# Antibody Fv replacements against a bacterial polymerase nucleotidyl transferase domain-containing protein

Target sequence: MDKEKIIKILRDNRPLLARHHVRSLSVFGSVVRGKVGPSSDIDVLVEFEPGAAVGLFEFMRLKRELSELLGMEVDLGTPDALHPALRDDILREAVHVA

Starting heavy (HC) and light (LC) chains, each numbered sequentially: VH: DVQLQESGPSLVKPSQTLSLTCSVTGDSVSRGVWSWIRKFPGNRLEYMGFVYSDGGTRYNPSLKSRISITRDTSKNQYYLDLNSVTTEDTATYYCANGRYEYWGQGTLVTVSA VL: DIVLTQSPATLSVTPGNSVSLSCRASQSILSLLHWYQQKSHESPRLLIKYTDDLESGIPSRFSGSGSGTDFTLSINSVETEDFGMYFCQQIYSGSRTFGGGTKLEIK

All structures and binding changes reported here were computed from predicted interfaces, and none was measured.

## Step 1: LC S95->T

Of the starting design and the LC S95->T variant, the better predicted binder was the variant, which became the baseline. Neither serine nor threonine at this CDR-L3 position kept a steady contact with the target, so the contacts did not explain the gain.

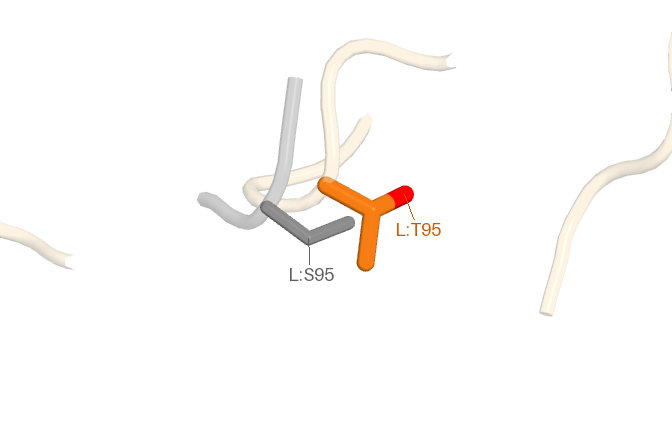
LC S95->T, with no target residue near enough to draw; close-ups show the old side chain in gray, the new one in orange and target residues in blue. Dashes in these pictures mark polar contacts in a single prediction; the text goes by what most predictions agree on, which may be fewer bonds.

## Step 2: LC R96->I

Carrying LC R96->I, the binder was severely impaired in predicted binding, and the baseline was kept. The CDR-L3 arginine had formed a salt bridge with target E68 and a hydrogen bond to its backbone. Isoleucine can supply neither, a plausible reason why the variant could not be placed reliably on the target.

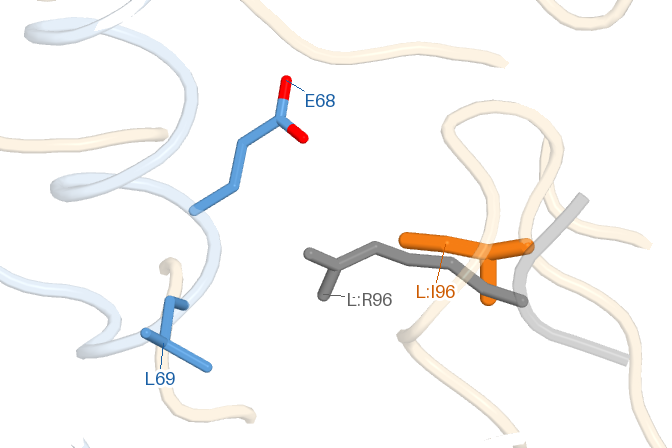
LC R96->I with target E68 and L69.

## Step 3: HC D27->N

HC D27->N left the modelled interaction essentially alone and was not adopted. In CDR-H1, a hydrogen bond to target S39 gave way to simple packing against that residue, and HC R31 lost its bond to the S39 backbone. Neither these bonds nor the negative charge appeared critical.

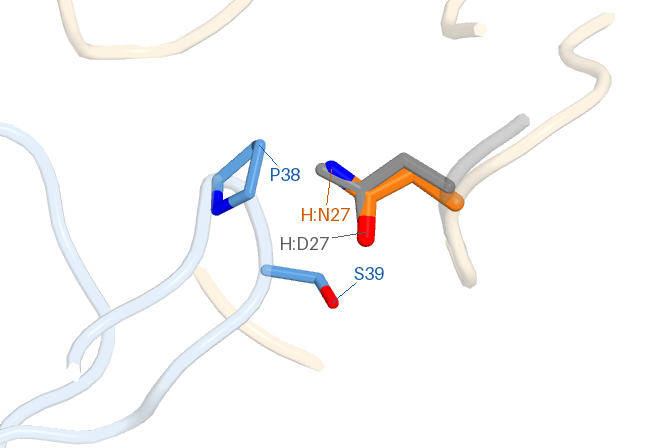
HC D27->N with target P38 and S39.

## Step 4: HC S53->N

With HC S53->N, predicted binding dropped, and the serine stayed. The CDR-H2 asparagine preserved the hydrogen bond to target E73 and added packing against it. However, HC R31 lost its links to target S39 and D41, and LC S31 lost its backbone bond to target N13. The larger side chain may have shifted the fit at the expense of other loops.

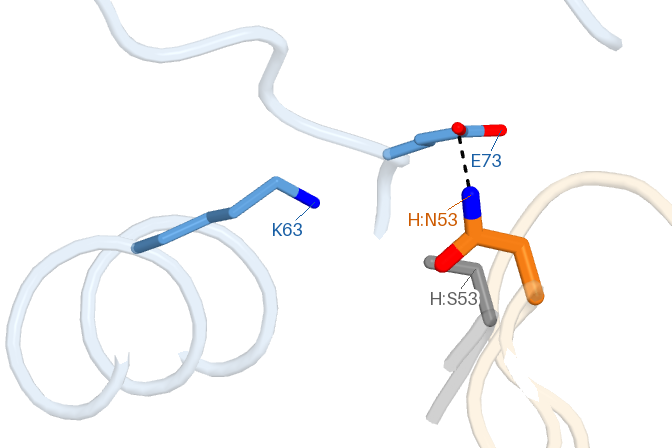
HC S53->N with target K63 and E73.

## Step 5: HC G56->E

Between the baseline and the HC G56->E variant, the prediction favored the baseline, which was retained. The CDR-H2 glycine had only grazed target R64, whereas glutamate lay against it and formed a salt bridge. Meanwhile, HC R31 lost its links to target S39 and D41, and the HC G32 backbone lost its bond to target E73. In this setting, those losses apparently outweighed the new charge pair.

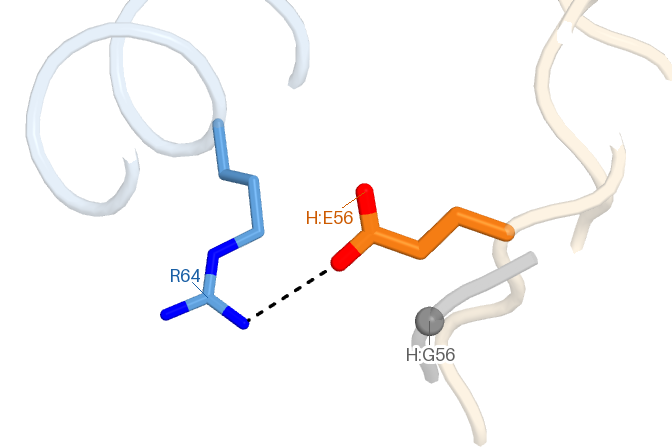
HC G56->E with target R64.

## Step 6: HC V33->T + HC D54->Y

With HC V33->T + HC D54->Y, the binder was greatly weakened in the model, and the pair was discarded. V33 in CDR-H1 had made slight contact with target S67, and D54 in CDR-H2 had formed a salt bridge with target R64. The variant had no dependable bound arrangement. Exchanging the acid for a bulky aromatic ring or making position 33 more polar could each have contributed.

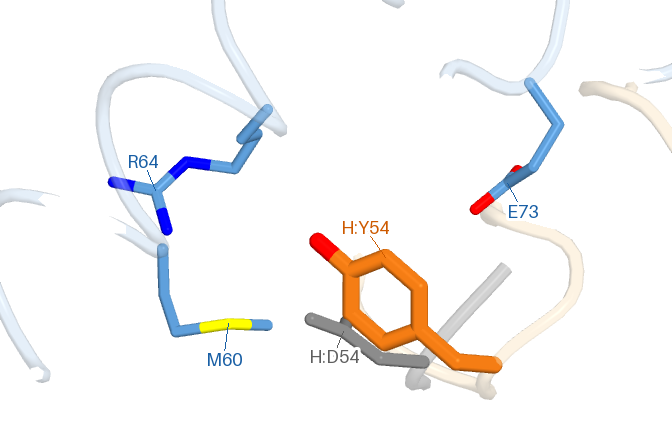
HC D54->Y with target M60, R64 and E73.

## Step 7: LC Y50->N

LC Y50->N sharply weakened the predicted interaction and was rejected. The CDR-L2 tyrosine had rested against target I9 and L69 while hydrogen bonding to the L69 backbone. No reliable complex emerged with asparagine, which probably lacked both the nonpolar surface to cover these residues and the length to reach the backbone.

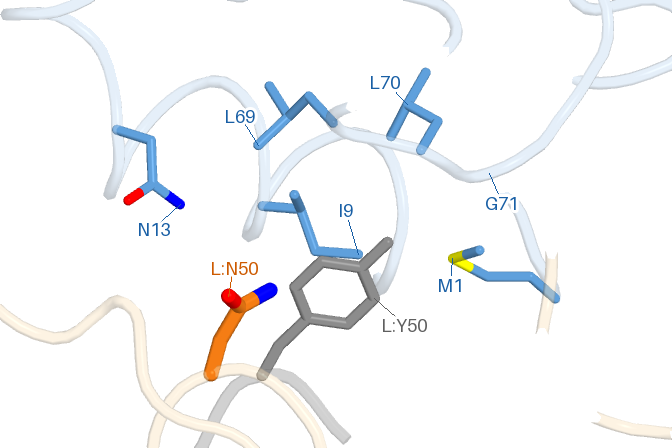
LC Y50->N, laid onto the earlier design's pose, with target residues including I9, L69 and L70.

## Step 8: HC R31->G + LC L32->Y

After HC R31->G + LC L32->Y, computed binding fell steeply, so the baseline stood. R31 in CDR-H1 had bonded to the backbone of target S39 and paired with target D41, while L32 in CDR-L1 had sat against target N13 and L69. The variant's position on the target was uncertain. Glycine removed a charged side chain and tyrosine may have crowded the leucine's site, but the effects could not be separated.

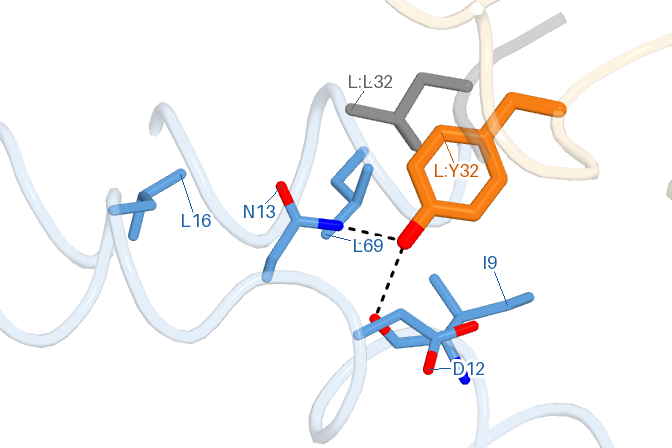
LC L32->Y with target residues including N13, L16 and L69.

## Step 9: HC R31->Q + LC L54->K

Compared with the HC R31->Q + LC L54->K variant, the baseline was the better predicted binder and remained in place. Glutamine merely brushed target S39, giving up the arginine's hydrogen bond there and its salt bridge with target D41. Position 54 in CDR-L2 had no steady target contact with either side chain.

HC V33 gained packing with target M72, and a backbone bond to target E73 passed from HC G32 to HC S53. Target E68 lost its packing with HC Y52 and its salt bridge with LC R96. The decline could not be assigned to either replacement alone.

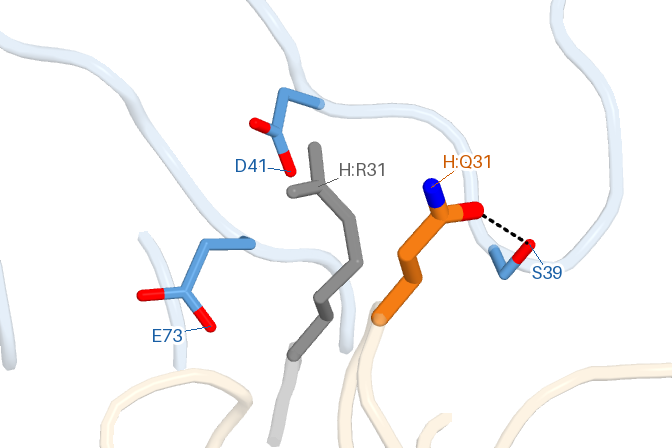
HC R31->Q with target S39, D41 and E73.

## Step 10: HC V33->L

Bearing HC V33->L, the binder was improved in predicted binding and became the baseline. Where valine had scarcely reached target S67, leucine packed against S67, M72 and E73, suggesting that the longer nonpolar side chain filled unused space.

The backbone bond to target E73 again moved from HC G32 to HC S53. The salt bridges from HC R31 to target D41 and from LC R96 to target E68 both disappeared, so neither seemed indispensable in itself.

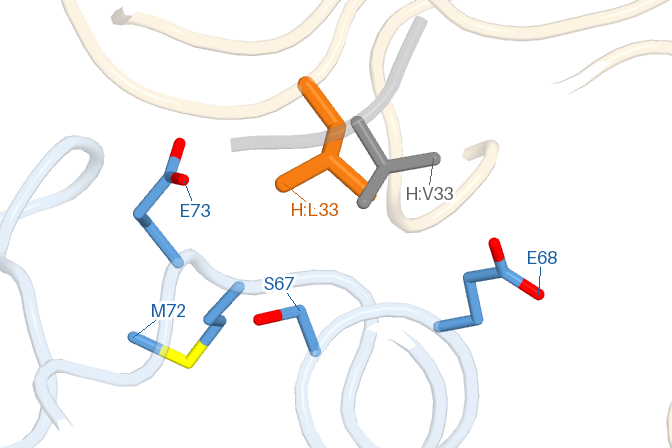
HC V33->L with target S67, E68, M72 and E73.

## Step 11: LC S31->K

LC S31->K had little effect on the predicted interaction and was not carried forward. This CDR-L1 position kept its backbone hydrogen bond to target N13 but lost the one from the serine side chain. Lysine gained contact with target D12 while bringing its positive charge near target K8, and these changes may have offset one another.

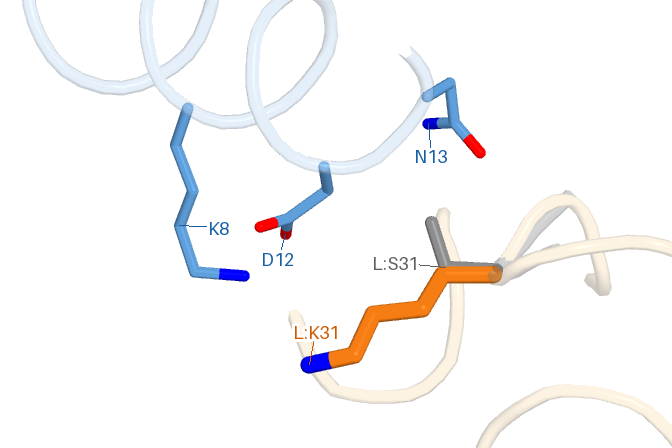
LC S31->K with target K8, D12 and N13.

## Step 12: HC R99->G

With HC R99->G, modelled binding held about steady, and the arginine was kept. It had lain against target G71 and M72 from CDR-H3, whereas glycine only skimmed G71. HC L33 traded contact with target E73 for E68, HC R31 lost packing with target S39, and HC S53 lost its backbone bond to E73. Despite its contacts, the arginine seemed to add little net benefit.

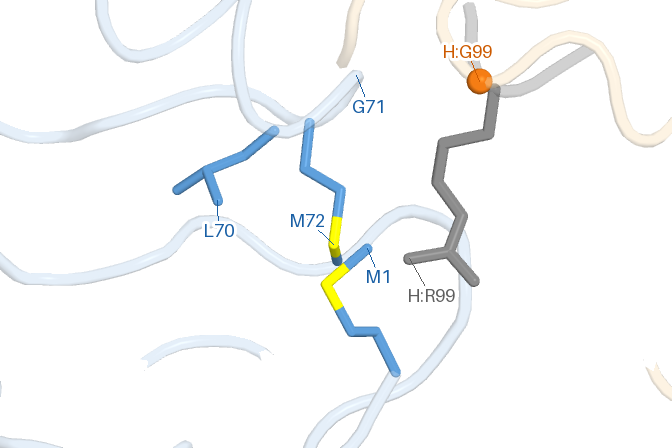
HC R99->G with target M1, L70, G71 and M72.

## Step 13: HC G56->E + HC G98->L

Of the baseline and the HC G56->E + HC G98->L variant, the stronger predicted binder was the variant, and both replacements were carried forward. E56 again formed a salt bridge with target R64. L98 in CDR-H3 made only light contact with target E68 and G71, the latter already grazed by the glycine.

HC Y52 gained a hydrogen bond to the R64 backbone, and HC L33 exchanged packing with target S67 for G71. LC Y50 lost packing with target L69, and HC R58 came close to the like-charged R64.

E56 had been unfavorable in step 5, but both L33 and L98 were now present, and some of the contacts lost then had already gone in step 10. Its value therefore probably depended on its surroundings, and neither replacement could be credited separately.

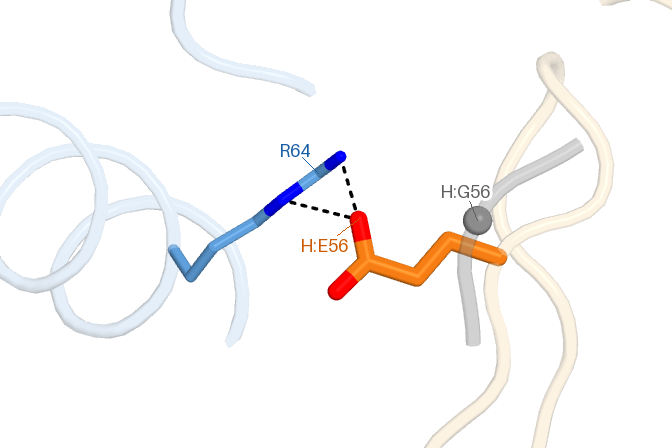
HC G56->E with target R64.

## Step 14: HC E56->D

Carrying HC E56->D, the binder was about unchanged in predicted binding, and the glutamate stayed. Aspartate preserved the salt bridge with target R64 and also packed against it, suggesting that either acid could serve. Elsewhere, HC V2 and HC D27 gained contact with target P38, D27 bonded to the target S39 backbone, and HC R99 lost its bond to the P38 backbone.

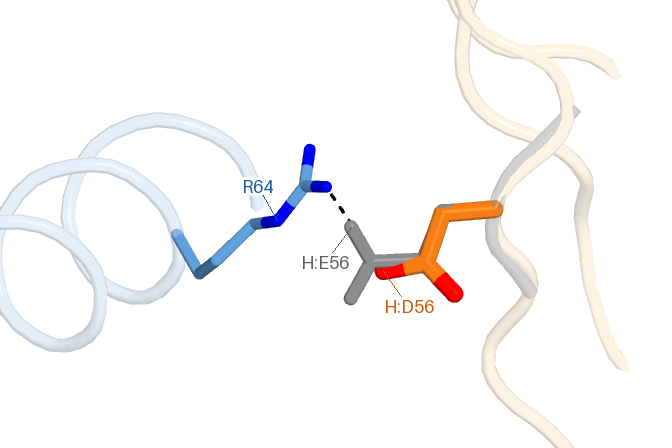
HC E56->D with target R64.

## Step 15: HC L33->F

HC L33->F weakened the computed interaction, so the leucine was retained. Phenylalanine kept the packing with target G71 and M72 and extended it to S67 and E73, but HC Y52 lost its hydrogen bond to the target R64 backbone. Together with step 10, this suggested a space that leucine filled better than valine and that an aromatic ring overfilled.

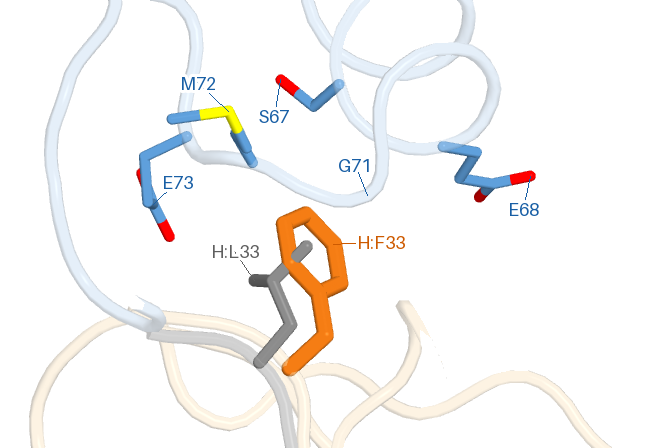
HC L33->F with target S67, E68, G71, M72 and E73.

## Step 16: LC T95->P

After LC T95->P, predicted binding stayed roughly level, and the baseline was unchanged. Neither residue made steady contact with the target. HC V2 and HC Y102 gained packing with target P38 and HC D27 bonded to the target S39 backbone, while LC Y50 lost its bond to the target L70 backbone. These distant shifts had no evident net effect.

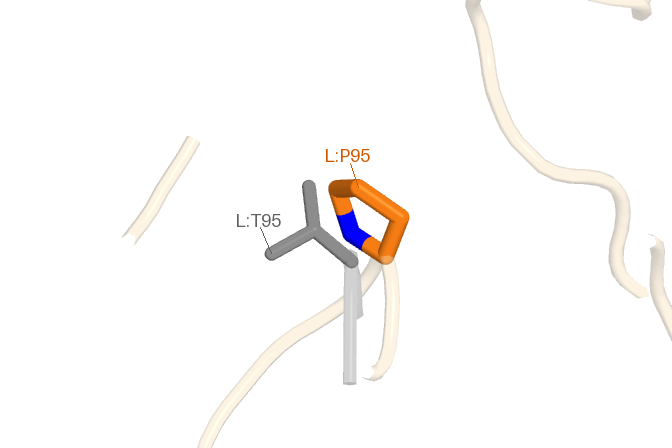
LC T95->P, with no target residue near enough to draw.

## Step 17: HC R58->W

Between the baseline and the HC R58->W variant, the baseline was by far the better predicted binder and was kept. The CDR-H2 arginine had formed a salt bridge with target E68, whereas tryptophan held no steady target contact. HC E56 gained packing with target R64, but HC L33 lost contact with target G71, and HC R99 and LC Y50 lost bonds to the backbones of target P38 and L70, respectively. Pairing with E68 was evidently worth more than relief from the nearby positive charge of R64.

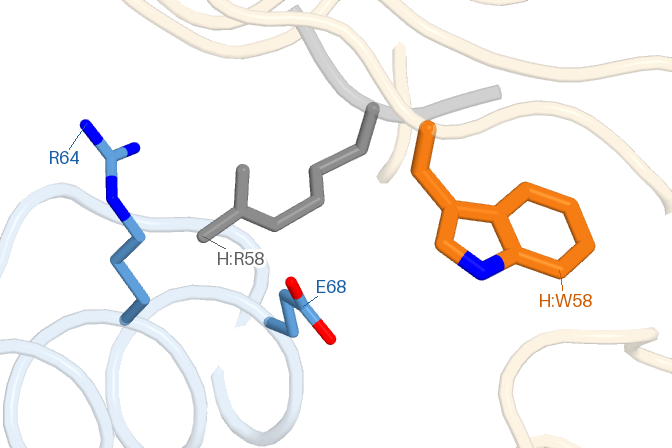
HC R58->W with target R64 and E68.

## Final design

The best design overall came from step 13 and carried LC S95->T + HC V33->L + HC G56->E + HC G98->L. It was predicted to bind far better than the starting design, with a confidently modelled interface.

Final sequences: VH: DVQLQESGPSLVKPSQTLSLTCSVTGDSVSRGLWSWIRKFPGNRLEYMGFVYSDGETRYNPSLKSRISITRDTSKNQYYLDLNSVTTEDTATYYCANLRYEYWGQGTLVTVSA VL: DIVLTQSPATLSVTPGNSVSLSCRASQSILSLLHWYQQKSHESPRLLIKYTDDLESGIPSRFSGSGSGTDFTLSINSVETEDFGMYFCQQIYSGTRTFGGGTKLEIK

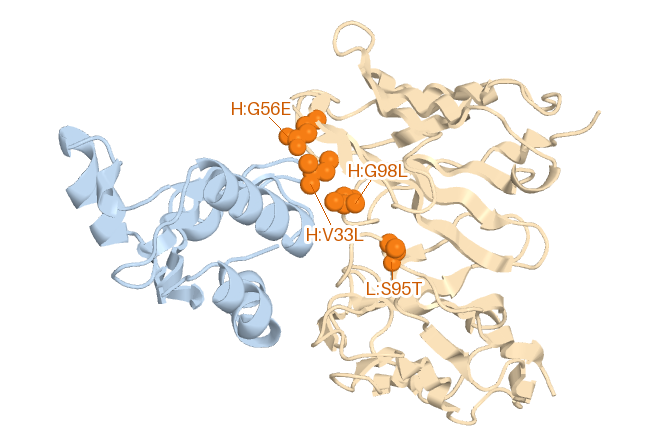
The final complex, with the target in pale blue, the binder in pale orange and side chains differing from the start as orange spheres.

## What the predictions favored at this target

The predictions favored complementary charges along the target helix bearing R64 and E68. HC R58 paired with E68, HC F50 packed against it, and HC Y52 hydrogen bonded to both residues. An acid of either length at HC 56 paired with R64, although glutamate appeared in an improved design only alongside HC L33 and L98. Next to this helix, target G71 and M72 suited a medium-sized aliphatic residue at HC 33, and target E73 suited serine over asparagine at HC 53.

On the light chain, the predictions favored tyrosine at LC 50, covering target I9 and bonding to the backbone of L69 and L70. They also favored arginine at LC 96, although its salt bridge did not persist. LC L30, L32 and Y92 covered the target surface formed by N13, P15, L16 and L69, while LC D52 and D53 paired with target K8 and K5; none of these was tested alone.

HC 27, HC 99 and LC 31 tolerated the replacements tried, and LC 95 accepted proline in place of threonine. The changes to avoid, by these predictions, were nonpolar substitutes for HC R58 or LC R96, a short polar residue at LC 50 and an aromatic ring at HC 33, even where the new side chain touched more of the target.